Scientist: The target is a DUF2513 domain-containing protein from Vibrio, possibly just one domain of it: MKRDWELIRDILLKVEELTPDEEVCLCHFDEGLANQVSYHVKLLEQAGILDVLISRGDDNGAADFFIRSLTWSGHEFLDAIRPQSIFTQVIDKITSEGRALTFDVIKSVAVSLSLSGIA

Our starting minibinder is: MSMKEKIREIKELVYEMAAKPRLSQDDIDRLLRLVRLLSYAIAAGESDDEDVIAEAEEALREARYLLDQ

Folding the sequences together gives this model.
């Protein structure tokens, strides 16, 4: 399954909206997206972007999860890609340059584009 | 399984897990599955009984409190 950076951004925005008594679970997403969402939540946990409990899951499909919050790194990444126009330009620029789409590259390019947007 | 049975299973599992000094991965797997199933049942409107819905939401709050520890 390929990484879907639009879905990643949507998950992070949903998590940011949480109050202290709230969480994001698999049930908060459309059942048709369950496998795709679960896959991306696992990747975001591995990347240190989310504070999350993940079920090991069986061969029956999507693993359940309980997302508590964004990590510090998660907040910084989301802040860099929050404007939709910046996010779209970042993906297009990195792809056109033949560079790898990684969290560090996306963040760096997003910051650069944000600073140059006036100049 | 009925919504009342899901509520009962969550409350029993929360009681069992709260008595442990440390949660196992098996405990987490079981509780997260029940949380998902009950959450879907509420959203799907499997009961329109206001008292049952309130019990379900309370059970979910108890489970969430334990998982957020």
């Amino acid at each position: 399954m390929k990484r879907d950076w639009e879905l990643i951004r949507d998950i992070l925005l949903k998590v940011e909206e949480l109050t202290p008594d709230e969480e994001v679970c698999l049930c908060h997403f459309d059942e048709g997206l369950a496998n795709q969402v679960s896959y991306h939540v696992k990747l975001l946990e591995q990347a240190g972007i989310l504070d999350v409990l993940i079920s090991r899951g069986d061969d029956n499909g999507a693993a359940d999860f309980f997302i508590r919050s964004l990590t510090w790194s998660g907040h910084e990444f989301l802040d860099a890609i929050r404007p939709q126009s910046i996010f779209t330009q970042v993906i297009d620029k990195i792809t056109s340059e033949g560079r790898a789409l990684t969290f560090d590259v996306i963040k760096s390019v997003a910051v650069s584009l944000s600073l140059s947007g006036i100049a | 399984m009925s919504m009342k049975e899901k509520i009962r299973e969550i409350k029993e599992l929360v009681y069992e897990m709260a008595a442990k000094p440390r949660l196992s991965q098996d405990d987490i797997d079981r509780l997260l599955r029940l949380v998902r199933l009950l959450s879907y049942a509420i959203a799907a409107g499997e009961s329109d009984d206001e008292d049952v819905i309130a019990e379900a939401e309370e059970a979910l709050r108890e489970a969430r409190y334990l998982l957020d520890q």

How does it sit?

Colleague: These structures and binding outcomes are all predictions, with no measurements behind them. The binder's second helix makes most contacts: D29 pairs with target R56, L32 rests against target S55 and F66, R36 forms a salt bridge with target D64, and Y40 meets target C27 and E31. The third helix reaches target E23, F66 and R68.

Scientist: Any binding penalty from I28F?

Colleague: Yes, a predicted penalty. I28, in the second helix, only grazes target L53, and phenylalanine leaves no reliable pose. The ring may need more room than there is.

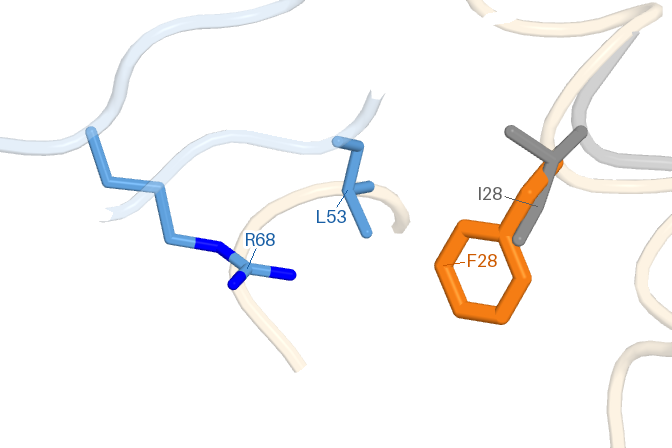
I28F overlaid on the earlier pose near target L53 and R68, with the old side chain gray, the new one orange and target residues blue. These views use one predicted model apiece and draw its polar contacts as dashes; only those that persist from model to model count as bonds in the text.

Scientist: Does S39I reduce affinity?

Colleague: Yes, predicted affinity decreases. This second-helix serine sits against target C27, and the candidate has no dependable placement. Branched isoleucine perhaps crowds the spot.

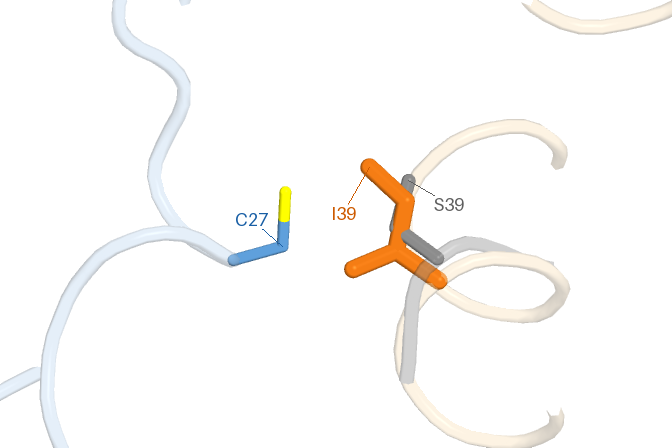
S39I overlaid on the earlier pose beside target C27.

Scientist: After V35H, does binding go down?

Colleague: No, it's predicted to go up, so this becomes the baseline. Valine makes no lasting contact from the second helix, whereas histidine reaches target F66, plausibly ring against ring. Binder K11 also engages target D21 and E23, though hydrogen bonds to target I54 and S55 disappear.

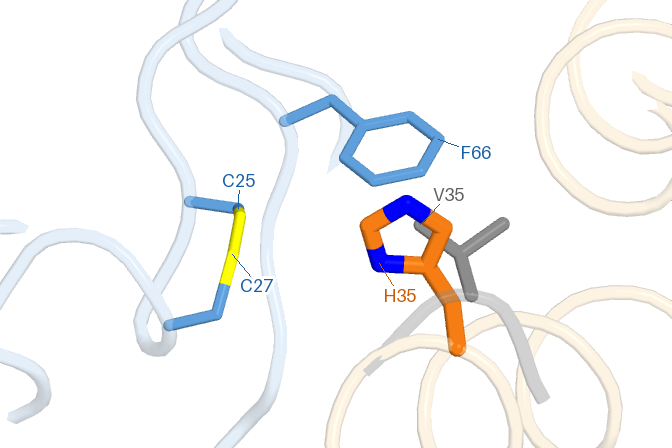
V35H with target C25, C27 and F66.

Scientist: Is the H35I candidate a weaker or stronger partner?

Colleague: Weaker, the prediction says. Isoleucine gives up target F66 and just brushes target C25. The binder shifts, and its K11 loses the new contacts. Like valine, isoleucine seems poorly shaped to reach F66.

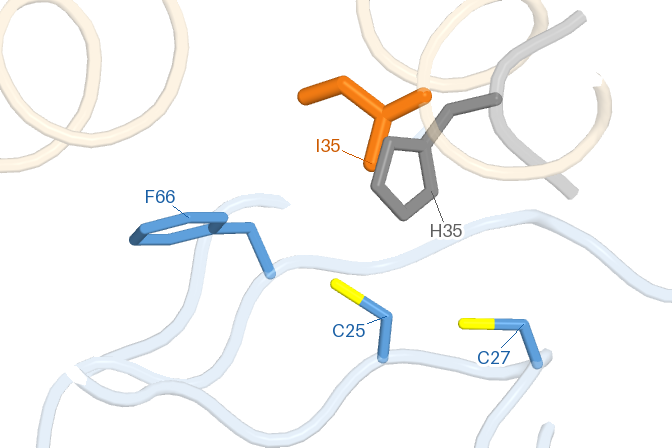
H35I with target C25, C27 and F66.

Scientist: How does binding shift, if at all, with A18G and L32K?

Colleague: Sharply downward in the prediction, with no convincing pose. First-helix A18 touches target L53, while L32 covers target S55 and F66. Glycine removes a methyl group and can loosen a helix, and lysine brings charge to an oily contact. Either could be responsible.

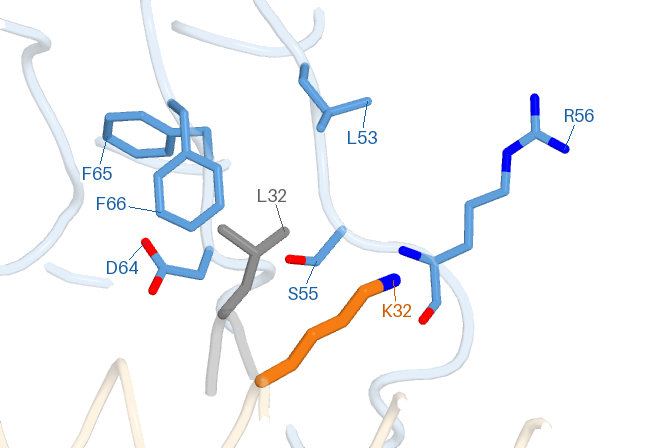
L32K with target L53, S55, D64, F65 and F66.

Scientist: Is binding better after Y40F, or not?

Colleague: Not better; it's predicted to be worse. Tyrosine lies against target E31, and phenylalanine adds target L26 and C27, so the contacts don't explain the drop. Possibly the hydroxyl suits these acidic surroundings.

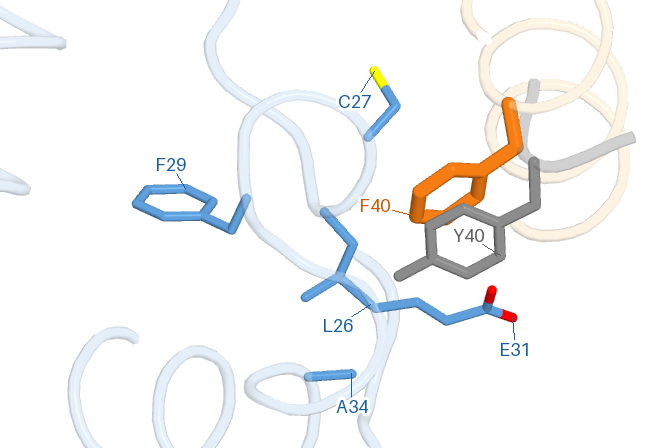
Y40F with target L26, C27, F29 and E31.

Scientist: Any penalty from H35Q with S39D?

Colleague: Yes, a large predicted one, and no trustworthy pose. Glutamine removes the ring against target F66, while aspartate puts charge beside target C27. Their effects can't be separated.

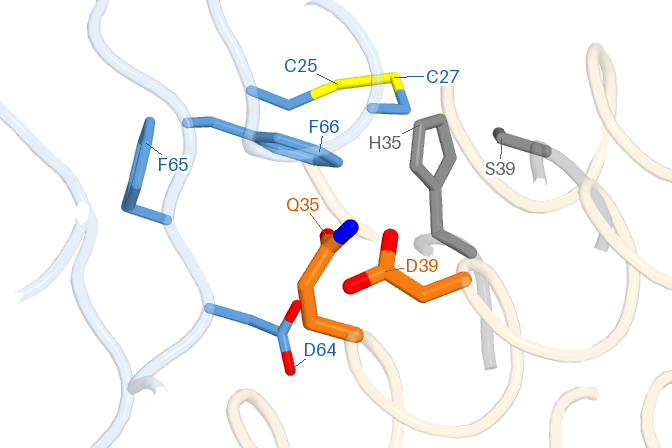
H35Q and S39D overlaid on the earlier pose near target C25, C27 and F66.

Scientist: Does V14Y reduce affinity?

Colleague: Yes, predicted affinity falls steeply. First-helix V14 nestles against target F66, and with tyrosine the binder finds no settled position. I suspect the space only takes something compact.

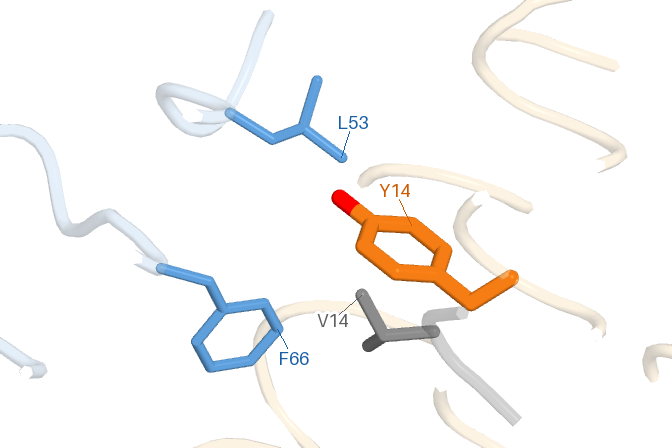
V14Y with target L53 and F66.

Scientist: Does binding go down after D29F and R36K?

Colleague: Yes, far down in the prediction, and the pose becomes uncertain. Phenylalanine cannot keep D29's salt bridge and backbone hydrogen bond with target R56. Lysine retains R36's charge but may fit target L26 and D64 less well. Either substitution could matter.

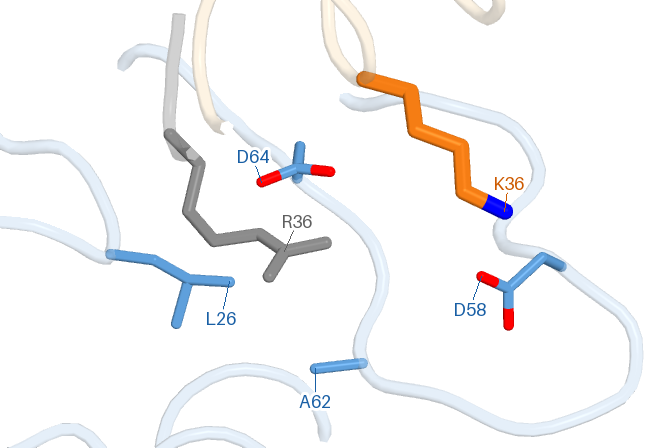
R36K overlaid on the earlier pose near target L26, D58 and D64.

Scientist: Is R36E a weaker or stronger partner?

Colleague: Much weaker, as modelled, with no credible pose. Arginine pairs with target D64, so an acid there probably turns attraction into repulsion.

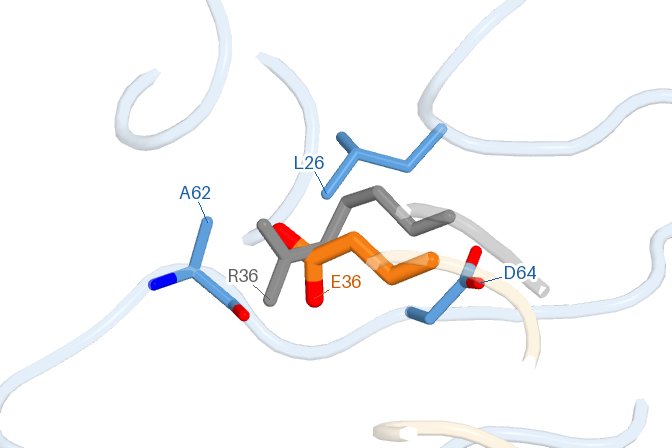
R36E with target L26, A62 and D64.

Scientist: How does binding shift with H35F?

Colleague: It's predicted to shift far downward. Histidine leans on target F66, yet phenylalanine yields no reliable arrangement. A ring alone seems insufficient; histidine's smaller size or polar nitrogens may matter.

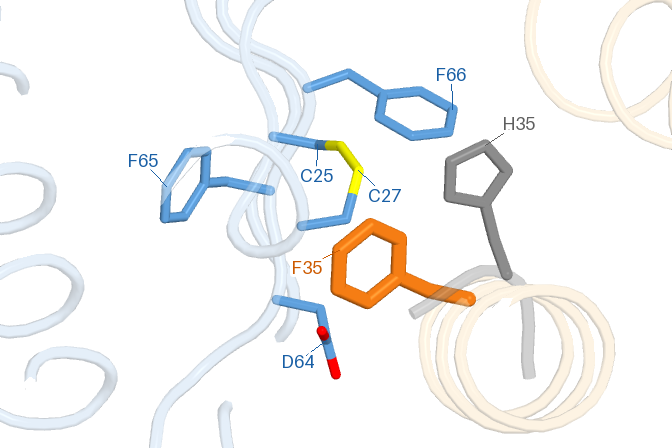
H35F overlaid on the earlier pose near target C25, C27 and F66.

Scientist: Is binding better after K6L and Y40R?

Colleague: No, it's predicted to be worse. First-helix position 6 has no lasting target contact either way. Arginine keeps tyrosine's contact with target E31, adds target C27 and hydrogen-bonds to target L26's backbone. Those contacts don't account for the loss, and neither substitution is isolated.

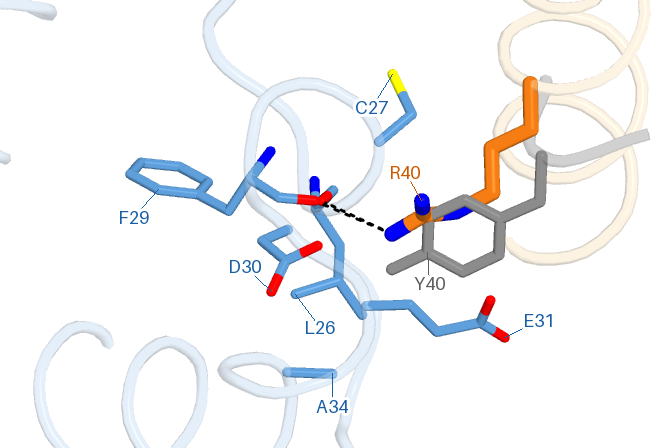
Y40R with target L26, C27, F29 and E31.

Scientist: Any penalty from L32M with Y40R?

Colleague: None; it's a predicted bonus, and our new baseline. Methionine keeps leucine's contacts with target S55 and F66 and adds L53, D64 and F65, perhaps because its flexible chain molds to the strands. Arginine now forms a salt bridge with target E31 and hydrogen-bonds to the backbone of target L26 and F29. Binder D29 also regains its bond to target S55. The credit belongs to the pair.

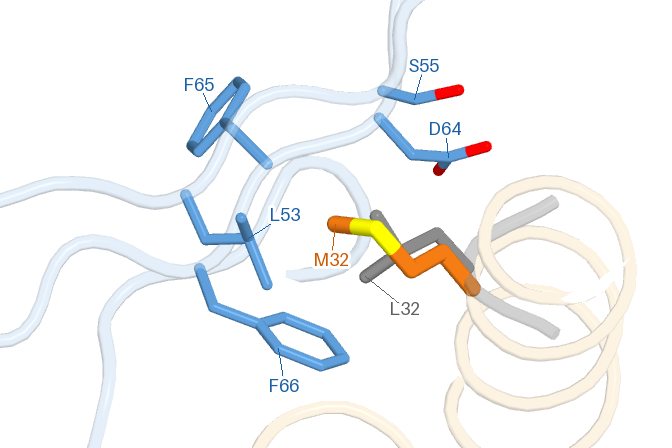
L32M with target L53, S55, D64, F65 and F66.

Scientist: Does R36K alone reduce affinity?

Colleague: Yes, predicted affinity drops greatly. Lysine still touches target D64 but loses the salt bridge and the packing against target L26 and C27. Binder D29 and R40 lose hydrogen bonds too. Arginine's reach and broad tip appear to matter beyond its charge.

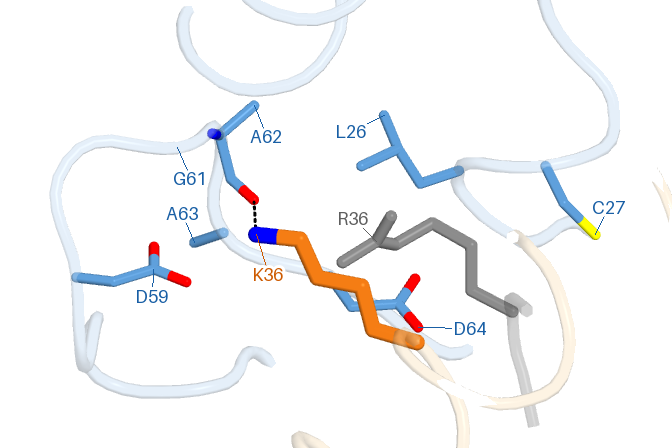
R36K with target L26, C27 and D64.

Scientist: After K11D and Y15K, does binding go down?

Colleague: Yes, it's predicted to go a long way down. In the first helix, K11 pairs with target E23 and bonds to target D21's backbone; aspartate holds neither. Y15 hydrogen-bonds to target E23 and covers L53, F66 and R68, whereas lysine touches only target D21. The binder shifts, and its V14 leaves target F66. Charge reversal, the missing ring or both could be responsible.

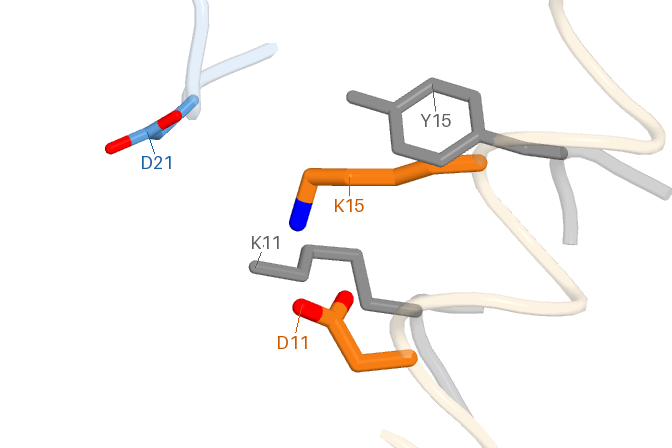
K11D and Y15K near target D21, with the old binder overlaid on the new pose.

Scientist: Is D29A a weaker or stronger partner?

Colleague: Stronger, the prediction says, so we keep it. Aspartate hydrogen-bonds to target S55 and R56's backbone, while alanine only skims target S55 and G57. Binder D26 gains a hydrogen bond to target D58's backbone, despite their like charges. The contacts don't clearly explain the gain, though alanine favors helices and may let the target loop settle.

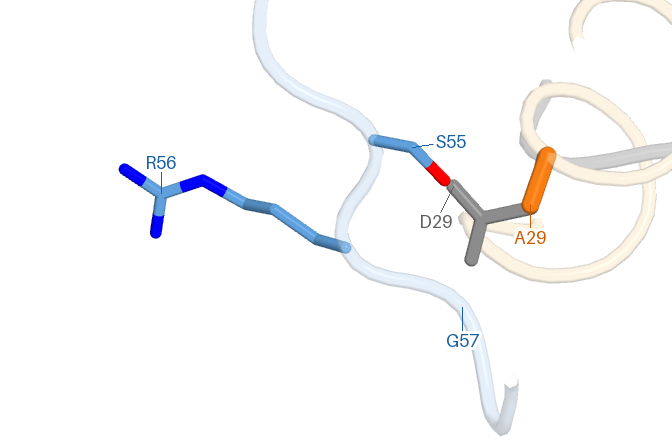
D29A with target S55, R56 and G57.

Scientist: Which design is best overall?

Colleague: The one carrying V35H, L32M, Y40R and D29A, which has a confident modelled interface and is predicted to bind far better than the start: MSMKEKIREIKELVYEMAAKPRLSQDDIARLMRLHRLLSRAIAAGESDDEDVIAEAEEALREARYLLDQ

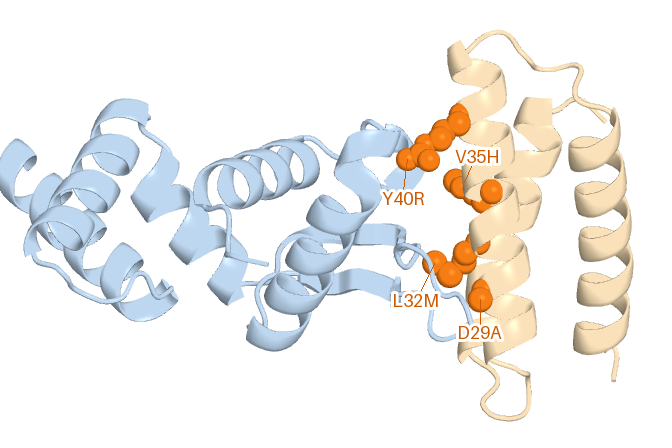
The final complex, with the target pale blue, the binder pale orange and side chains that differ from the start as orange spheres.

Scientist: So what does this target want from a binder?

Colleague: The predictions favor surrounding target L53 and F66 with the binder's compact V14 and A18, aromatic Y15, flexible M32 and polar ring H35. They favor positive partners for the target's acids: binder K11 for E23, R36 specifically for D64, and R40 for E31, the last paying off alongside M32. Small side chains seem to suit binder positions 29 and 39.

They disfavor large rings at binder positions 14 and 28, isoleucine at 39, valine, isoleucine or phenylalanine at 35, phenylalanine at 40, and lysine or glutamate at 36. Extra contacts alone don't guarantee better predicted binding.